# Fitting a minibinder to an ester cyclase

This site on an ester cyclase from Actinomycetota poses a mixed chemical problem. Aliphatic and aromatic side chains offer greasy surface to bury, but among them lie polar groups and backbone that need hydrogen-bond partners once water is displaced.

Target sequence: MSLENNKALIRRLFEEVLPAGDPAAVPELVAPDFVDHNPLPGQIAGVDGIGYVVSTLHTAYPDLRFTVDDLVAEADRVVIRWTMRGTNTGPMFGQPPTGQSVEQTAIVIFGIAGGKIAERWASFSPRAG

Starting binder, 63 residues: SQDEEDNAILNEFPQMQLALLLQGPPDDPEDAEEFMRELMEKMVRAREILARQAAREAREGGQ

Computed backbone of the complex, before any changes:
């Protein structure tokens, strides 16, 4: 798989799949045996866990958007620095929305195998806004 | 002021929910425990603030 194809896969996840909020698109990009090294507590293993993230984000933030700030690929790794923006107008984790606009940034490493996203490492960043 | 403090809580809470969803809790167990404690505290305070605002709006808007 070329480095450009690997980057395109990650860009599509953040710019198209996550904002659209359709978990049915996730299996096109993410391997069924996907491993998240920094999972949400109680996260369902494999690709279904990503589907949960897609649905949860869109429910809480129907207007969500991601900006790809940096995107670097080498070997079977892709590193993205992204910024997420949206307004909390829907419930999240069973809690009512606060109506606040949010801005959050992070750096995430993805591993690619067989043309699909196979694993993820994220590091907690408490930075808000 | 109380309004400024309330707004800070209402802003911080959804940010913490997002961080948990998108990044997971901190890797260090002590930091993770602290993060979860703060998240639960912010949850309680956010619900109280929203309830107070709704009650105030109902009383003032209904008069």
């Amino acid at each position: 798989m070329s480095l450009e194809n690997n980057k395109a896969l990650i860009r599509r996840l953040f710019e198209e799949v996550l904002p659209a909020g359709d978990p049915a698109a996730v299996p096109e990009l993410v391997a069924p045996d996907f491993v998240d090294h920094n999972p949400l507590p109680g996260q369902i293993a494999g690709v279904d866990g990503i589907g949960y993230v897609v649905s949860t984000l869109h429910t809480a933030y129907p207007d969500l958007r991601f900006t790809v700030d940096d995107l670097v690929a080498e070997a079977d790794r892709v590193v993205i620095r992204w910024t997420m923006r949206g307004t909390n107008t829907g419930p999240m984790f069973g809690q009512p929305p606060t109506g606040q606009s949010v801005e959050q940034t992070a750096i995430v490493i993805f591993g690619i195998a067989g043309g699909k996203i196979a694993e993820r490492w994220a590091s907690f960043s408490p930075r808000a806004g | 002021s109380q309004d400024e403090e309330d707004n800070a809580i209402l802003n911080e809470f959804p940010q913490m929910q997002l961080a948990l969803l998108l990044q997971g809790p901190p890797d260090d167990p002590e930091d993770a425990e602290e993060f979860m404690r703060e998240l639960m505290e912010k949850m309680v305070r956010a619900r109280e603030i929203l309830a107070r605002q709704a009650a105030r709006e109902a009383r003032e808007g209904g008069q």

The structures here are models, so every effect on binding is a prediction, not a measurement. Each candidate adds mutations to the parent, the best binder so far, and is compared with it.

## G24->A

Q: What does a methyl group do in the binder's loop?

A: Computed binding goes down sharply. G24 only grazes target N38, P39 and F124, yet the alanine candidate cannot be placed reliably. Just past the first helix, the chain may need glycine's backbone freedom.

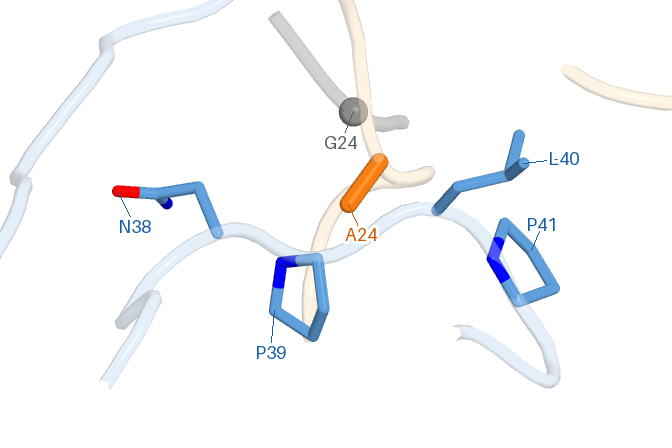
G24->A on the parent's pose near target N38, P39, L40 and P41, with the old side chain gray, the new orange and the target blue. These views use one predicted model apiece and draw its polar contacts as dashes; some don't hold up in repeat predictions, and the text doesn't count them.

## P25->V

Q: How does valine compare with the loop's P25?

A: It ranks far worse. The proline rests against target P41, while this candidate finds no dependable pose. Both side chains are small and nonpolar, so the contacts do not explain the drop.

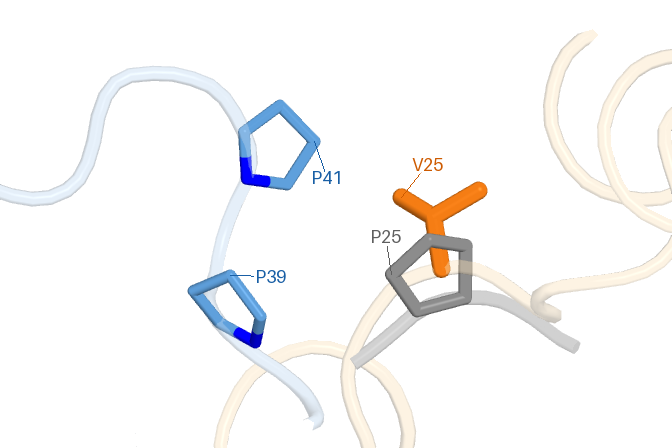
P25->V on the parent's pose, beside target P39 and P41.

## L21->M and L22->P

Q: What follows from methionine and proline late in the first helix?

A: The pair is predicted to be very damaging, leaving placement uncertain. Binder L21 nestles among target V53, T56, L57, M92 and F93. Binder L22 meets target L57 and W82, and its backbone hydrogen-bonds to target R120. Proline could distort this helical turn, though neither mutation is tested alone.

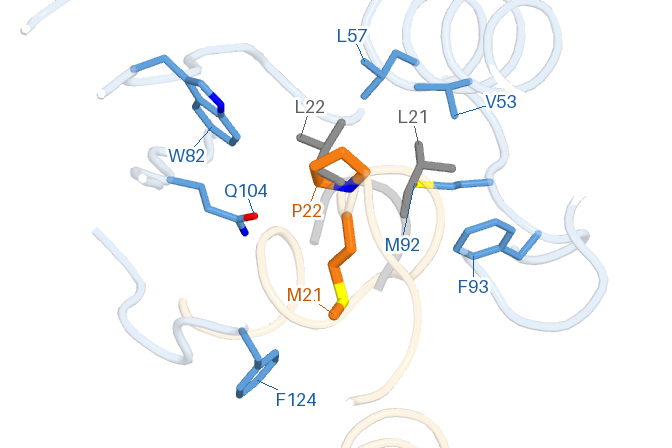
L21->M and L22->P on the parent's pose, with target V53, L57, W82 and F93.

## L20->V and L22->V

Q: What happens when these helical leucines become valines?

A: Computed binding falls steeply, and no trustworthy pose emerges. Binder L20 normally covers target L40 and P41, while L22 reaches target L57 and W82. Valine is shorter and less suited to helices, which could matter at either position.

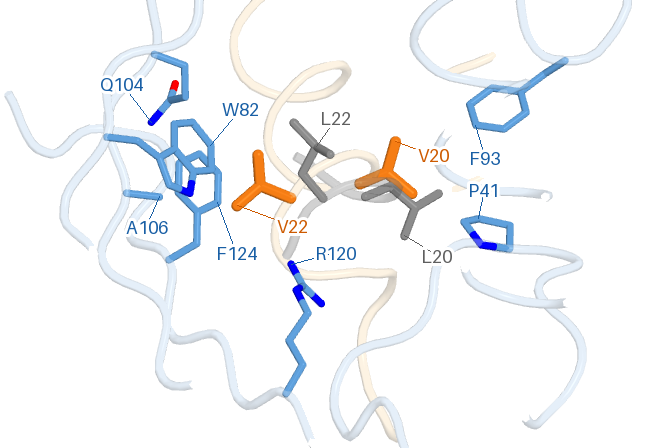
L20->V and L22->V near target P41, W82, F93 and R120.

## F13->M and P26->L

Q: How do flexible nonpolar chains compare with rings?

A: This candidate ranks much worse and has no settled placement. In the parent's first helix, F13 lies against target Q95; in its loop, P26 lies against target F124. Either ring may supply a shape that its replacement lacks.

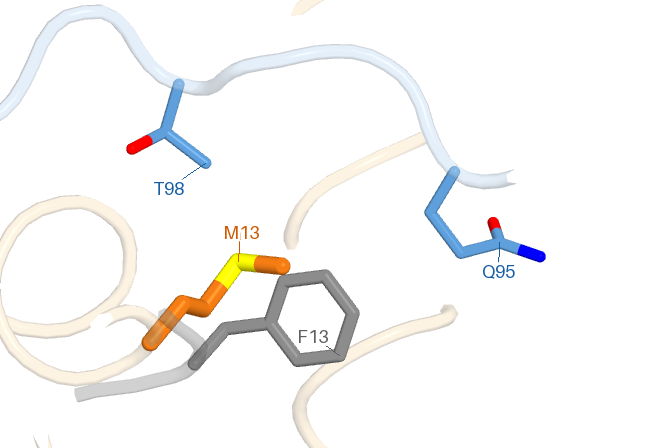
F13->M on the parent's pose, near target Q95 and T98.

## A19->V and L22->E

Q: What do extra bulk and an acid do in the first helix?

A: Together they are predicted to be highly harmful, with no clear pose. Binder A19 touches target F124 and hydrogen-bonds through its backbone to target Q104. Valine may crowd that spot, or glutamate may be costly to bury against target L57 and W82.

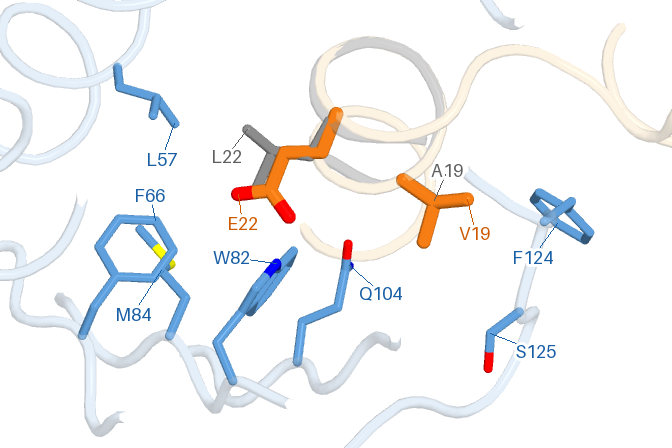
A19->V and L22->E on the parent's pose, with target L57, W82, Q104 and F124.

## L18->H

Q: What is the effect of histidine in mid-helix?

A: Computed binding goes far down. Binder L18 sits among target Y61, M84 and V102, whereas the histidine candidate cannot be docked with confidence. Its polar ring probably suits this greasy patch poorly.

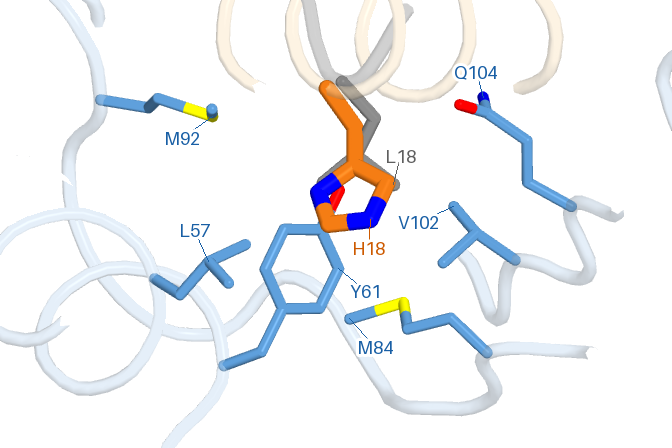
L18->H on the parent's pose, among target L57, Y61, M84 and V102.

## N11->Q and P25->S

Q: How does a longer helical amide fare alongside a loop serine?

A: The candidate ranks far worse, its position unresolved. Binder N11 merely brushes target Q100 and S101, and P25 leans on target P41. Serine gives up nonpolar surface there, but the mutations' effects cannot be separated.

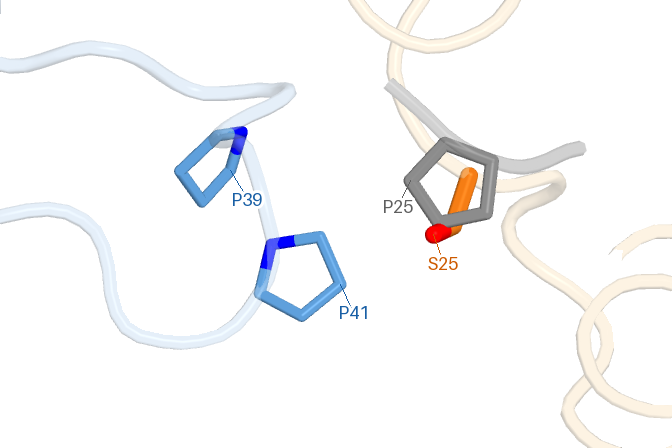
P25->S on the parent's pose, beside target P39 and P41.

## G24->S

Q: What about serine in place of the loop's glycine?

A: It is predicted to be severely damaging. Glycine's faint contact with target N38, P39 and F124 gives way to an uncertain pose. Alanine and serine fare alike, suggesting a problem with space or backbone geometry.

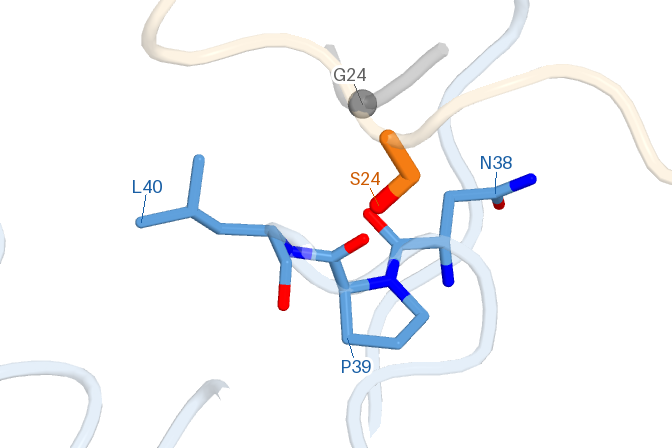
G24->S on the parent's pose, near target N38, P39 and L40.

## Q15->Y

Q: What does an aromatic ring do at this helix position?

A: Computed binding goes down. Like the glutamine, binder Y15 touches target V102 and hydrogen-bonds to the backbone of target E103, and it adds packing against target E103, Q104 and R127. However, the hydrogen bonds from its backbone and from binder Q23 to target Q104 disappear. So do binder L10's bond to target T98 and P14's contact with target N88. The added surface apparently does not repay those losses.

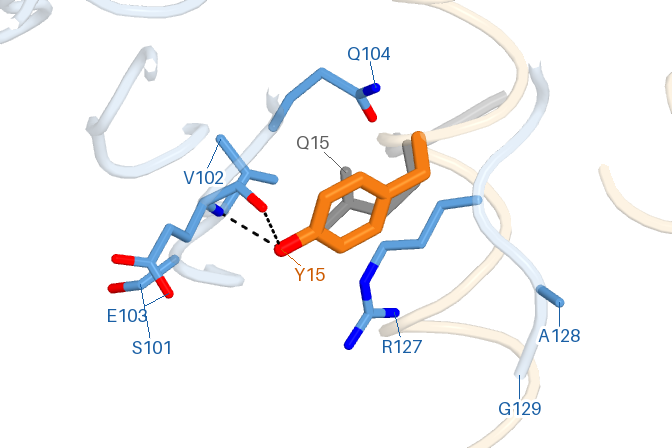
Q15->Y with target V102, E103, Q104 and R127.

## L18->F and L20->F

Q: How do phenylalanines compare with these helical leucines?

A: They rank much worse, without a credible pose. Binder L18 fits against target Y61, M84 and V102, and L20 against target L40 and P41. Both positions stay hydrophobic, so size or shape at either is the likelier difficulty.

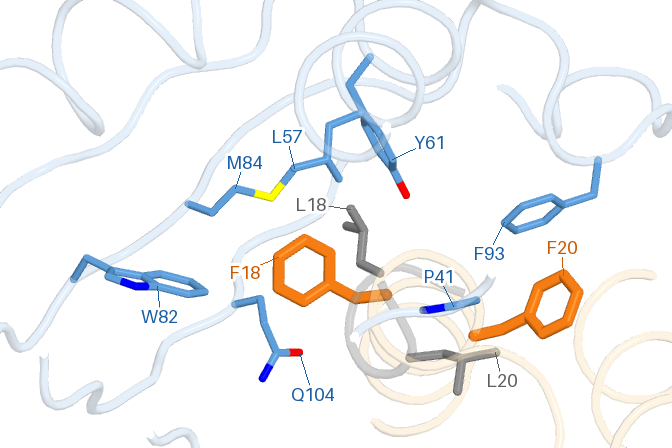
L18->F and L20->F near target P41, Y61, M84 and F93.

## Q23->S

Q: What comes of a shorter polar residue at the first helix's end?

A: The mutation is predicted to be very harmful, and placement becomes doubtful. Binder Q23 lies along target A106 and F124, hydrogen-bonding to target Q104 and the backbone of target S125. Serine is probably too short to span these partners.

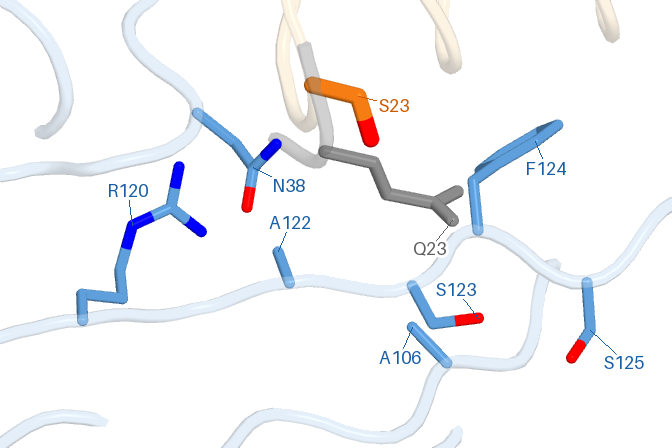
Q23->S with target A106, F124 and S125.

## N11->P and L20->K

Q: What do proline and lysine do within the first helix?

A: Computed binding drops heavily, with no reliable arrangement. Binder N11 only skims target Q100 and S101, but proline could disrupt the helix. Alternatively, lysine's charge may be unwelcome where binder L20 meets target L40 and P41.

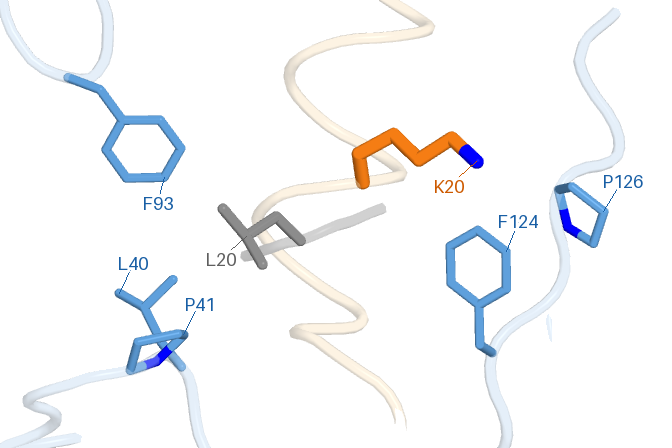
L20->K on the parent's pose, near target L40, P41 and F93.

## P26->M and L50->E

Q: How does a loop methionine fare with a glutamate in the second helix?

A: This pair ranks far worse and yields no convincing pose. Binder P26 contacts target F124, while L50 lies at the fringe of target P96 and P97. Both candidates lacking P26 fare poorly, hinting that its ring matters, though each carries another mutation.

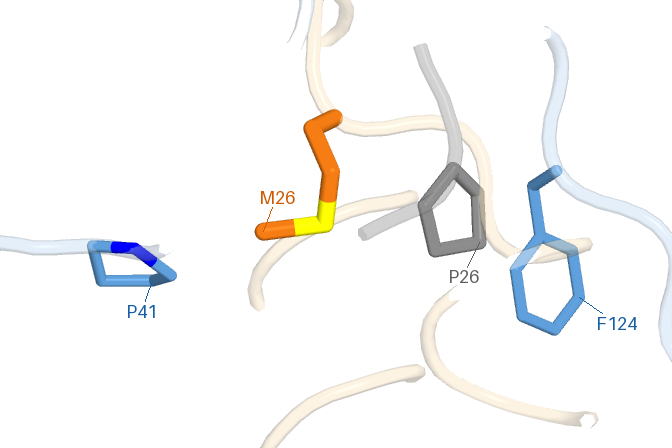
P26->M on the parent's pose, with target P41 and F124.

## N7->D and Q15->E

Q: What happens when these first-helix amides become acids?

A: The change is predicted to be strongly damaging, and the pose is undetermined. Binder N7 has no consistent partner, whereas Q15 hydrogen-bonds to the backbone of target E103. Glutamate loses the amide's donor group and brings charge near that acidic residue, a plausible but unisolated cause.

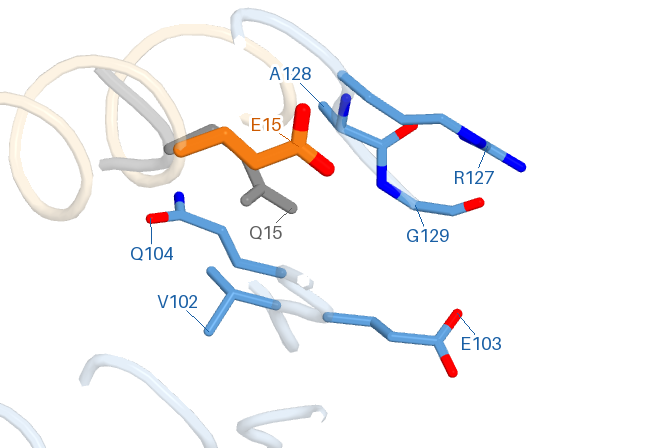
Q15->E on the parent's pose, near target V102, E103 and Q104.

## P14->T and P25->V

Q: What results from replacing prolines in both helix and loop?

A: Computed binding goes up, and this candidate becomes the parent. Binder T14 keeps proline's contacts with target N88 and V102, reaches target Q100 and hydrogen-bonds to target T98. Binder V25 still meets target P41. Elsewhere, binder F13 gains contact with target T98 and L20 with target F93, while L10 loses its backbone bond to target T98.

Since P25->V alone ranks far worse, threonine makes the difference in this background, perhaps through its hydroxyl or a more regular helix. Both mutations carry forward.

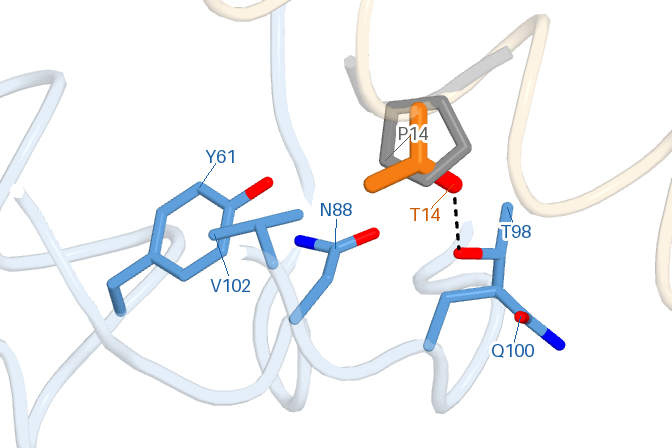
P14->T with target N88, T98, Q100 and V102.

## L21->R

Q: What does arginine do late in the first helix?

A: It is predicted to be extremely harmful. Binder L21 sits against target V53, T56, L57, M92 and F93, but the arginine candidate adopts another pose, with R21 just brushing target S125, R127 and A128. The nonpolar pocket probably cannot accommodate a charge.

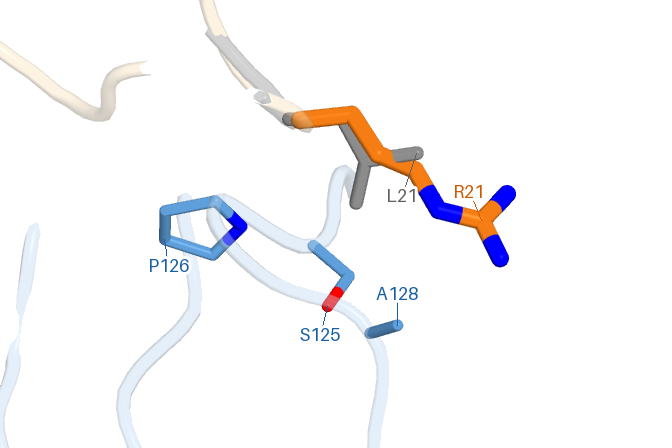
L21->R near target S125, P126 and A128, with the parent overlaid on the new pose.

## T14->I and L50->F

Q: How do larger hydrophobic residues fare, one in each helix?

A: They rank worse. Binder I14 retains threonine's neighbors but cannot hydrogen-bond to target T98. Binder F50 keeps leucine's contact with target T98 and adds target P96. Binder N7 gains a hydrogen bond to target Q100, but L10, F13 and L20 lose contact with target Q100, T98 and F93, respectively. The missing hydroxyl may be responsible, though F50 could contribute.

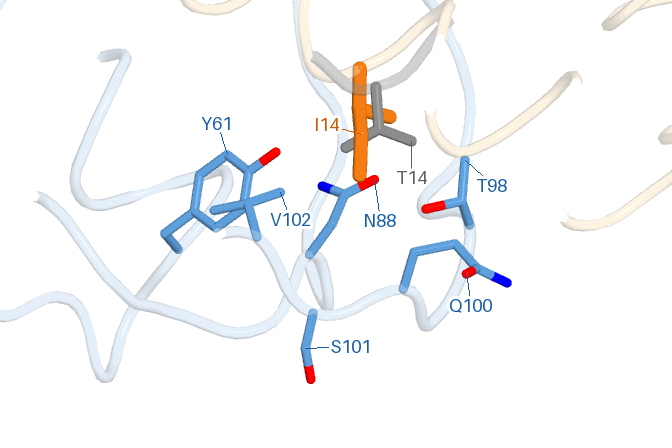
T14->I with target N88, T98, Q100 and V102.

## M43->T

Q: What does a smaller, polar residue do in the second helix?

A: It is predicted to be advantageous and is kept. Methionine and threonine both rest against target Q95. Threonine may suit that polar neighbor, but the unchanged contact does not explain the gain.

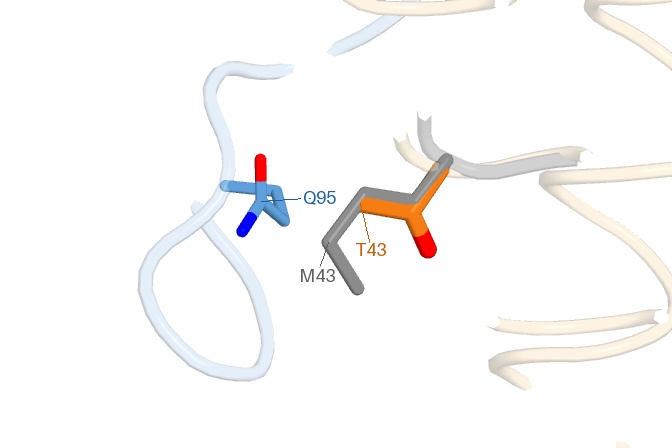
M43->T beside target Q95.

## The resulting binder

The best design carries P14->T, P25->V and M43->T. It ranks far better than the start, with a confidently predicted interface.

Final sequence: SQDEEDNAILNEFTQMQLALLLQGVPDDPEDAEEFMRELMEKTVRAREILARQAAREAREGGQ

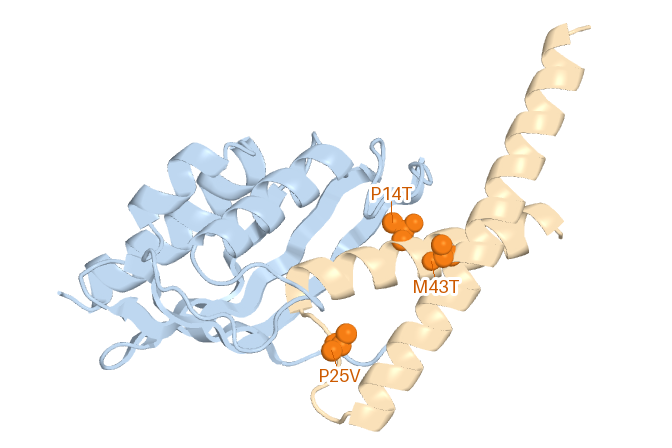
The final complex, with the target pale blue, the binder pale orange and side chains that differ from the start as orange spheres.

## What this target wants

The predictions favor a helix presenting leucines to the nonpolar patches: binder L18 against target Y61, M84 and V102; L20 against target L40 and F93; L21 in the pocket around target V53, L57 and M92; and L22 against target L57 and W82.

Around this core, they favor polar side chains of suitable reach. Binder T14 hydrogen-bonds to target T98, Q15 and Q23 to target Q104, N11 to target Q100, and Q17 to the backbone of target M92. At the edges, binder F13 and T43 meet target Q95, P26 and F35 cover target F124, and D31 forms a salt bridge with target R127.

The predictions disfavor histidine at binder position 18, arginine at 21, tyrosine at 15, serine at 23, and alanine or serine in place of G24. Paired mutations also caution, less decisively, against resizing or charging the core leucines, adding helical prolines or replacing P26. Valine at binder position 25 is supported only alongside T14.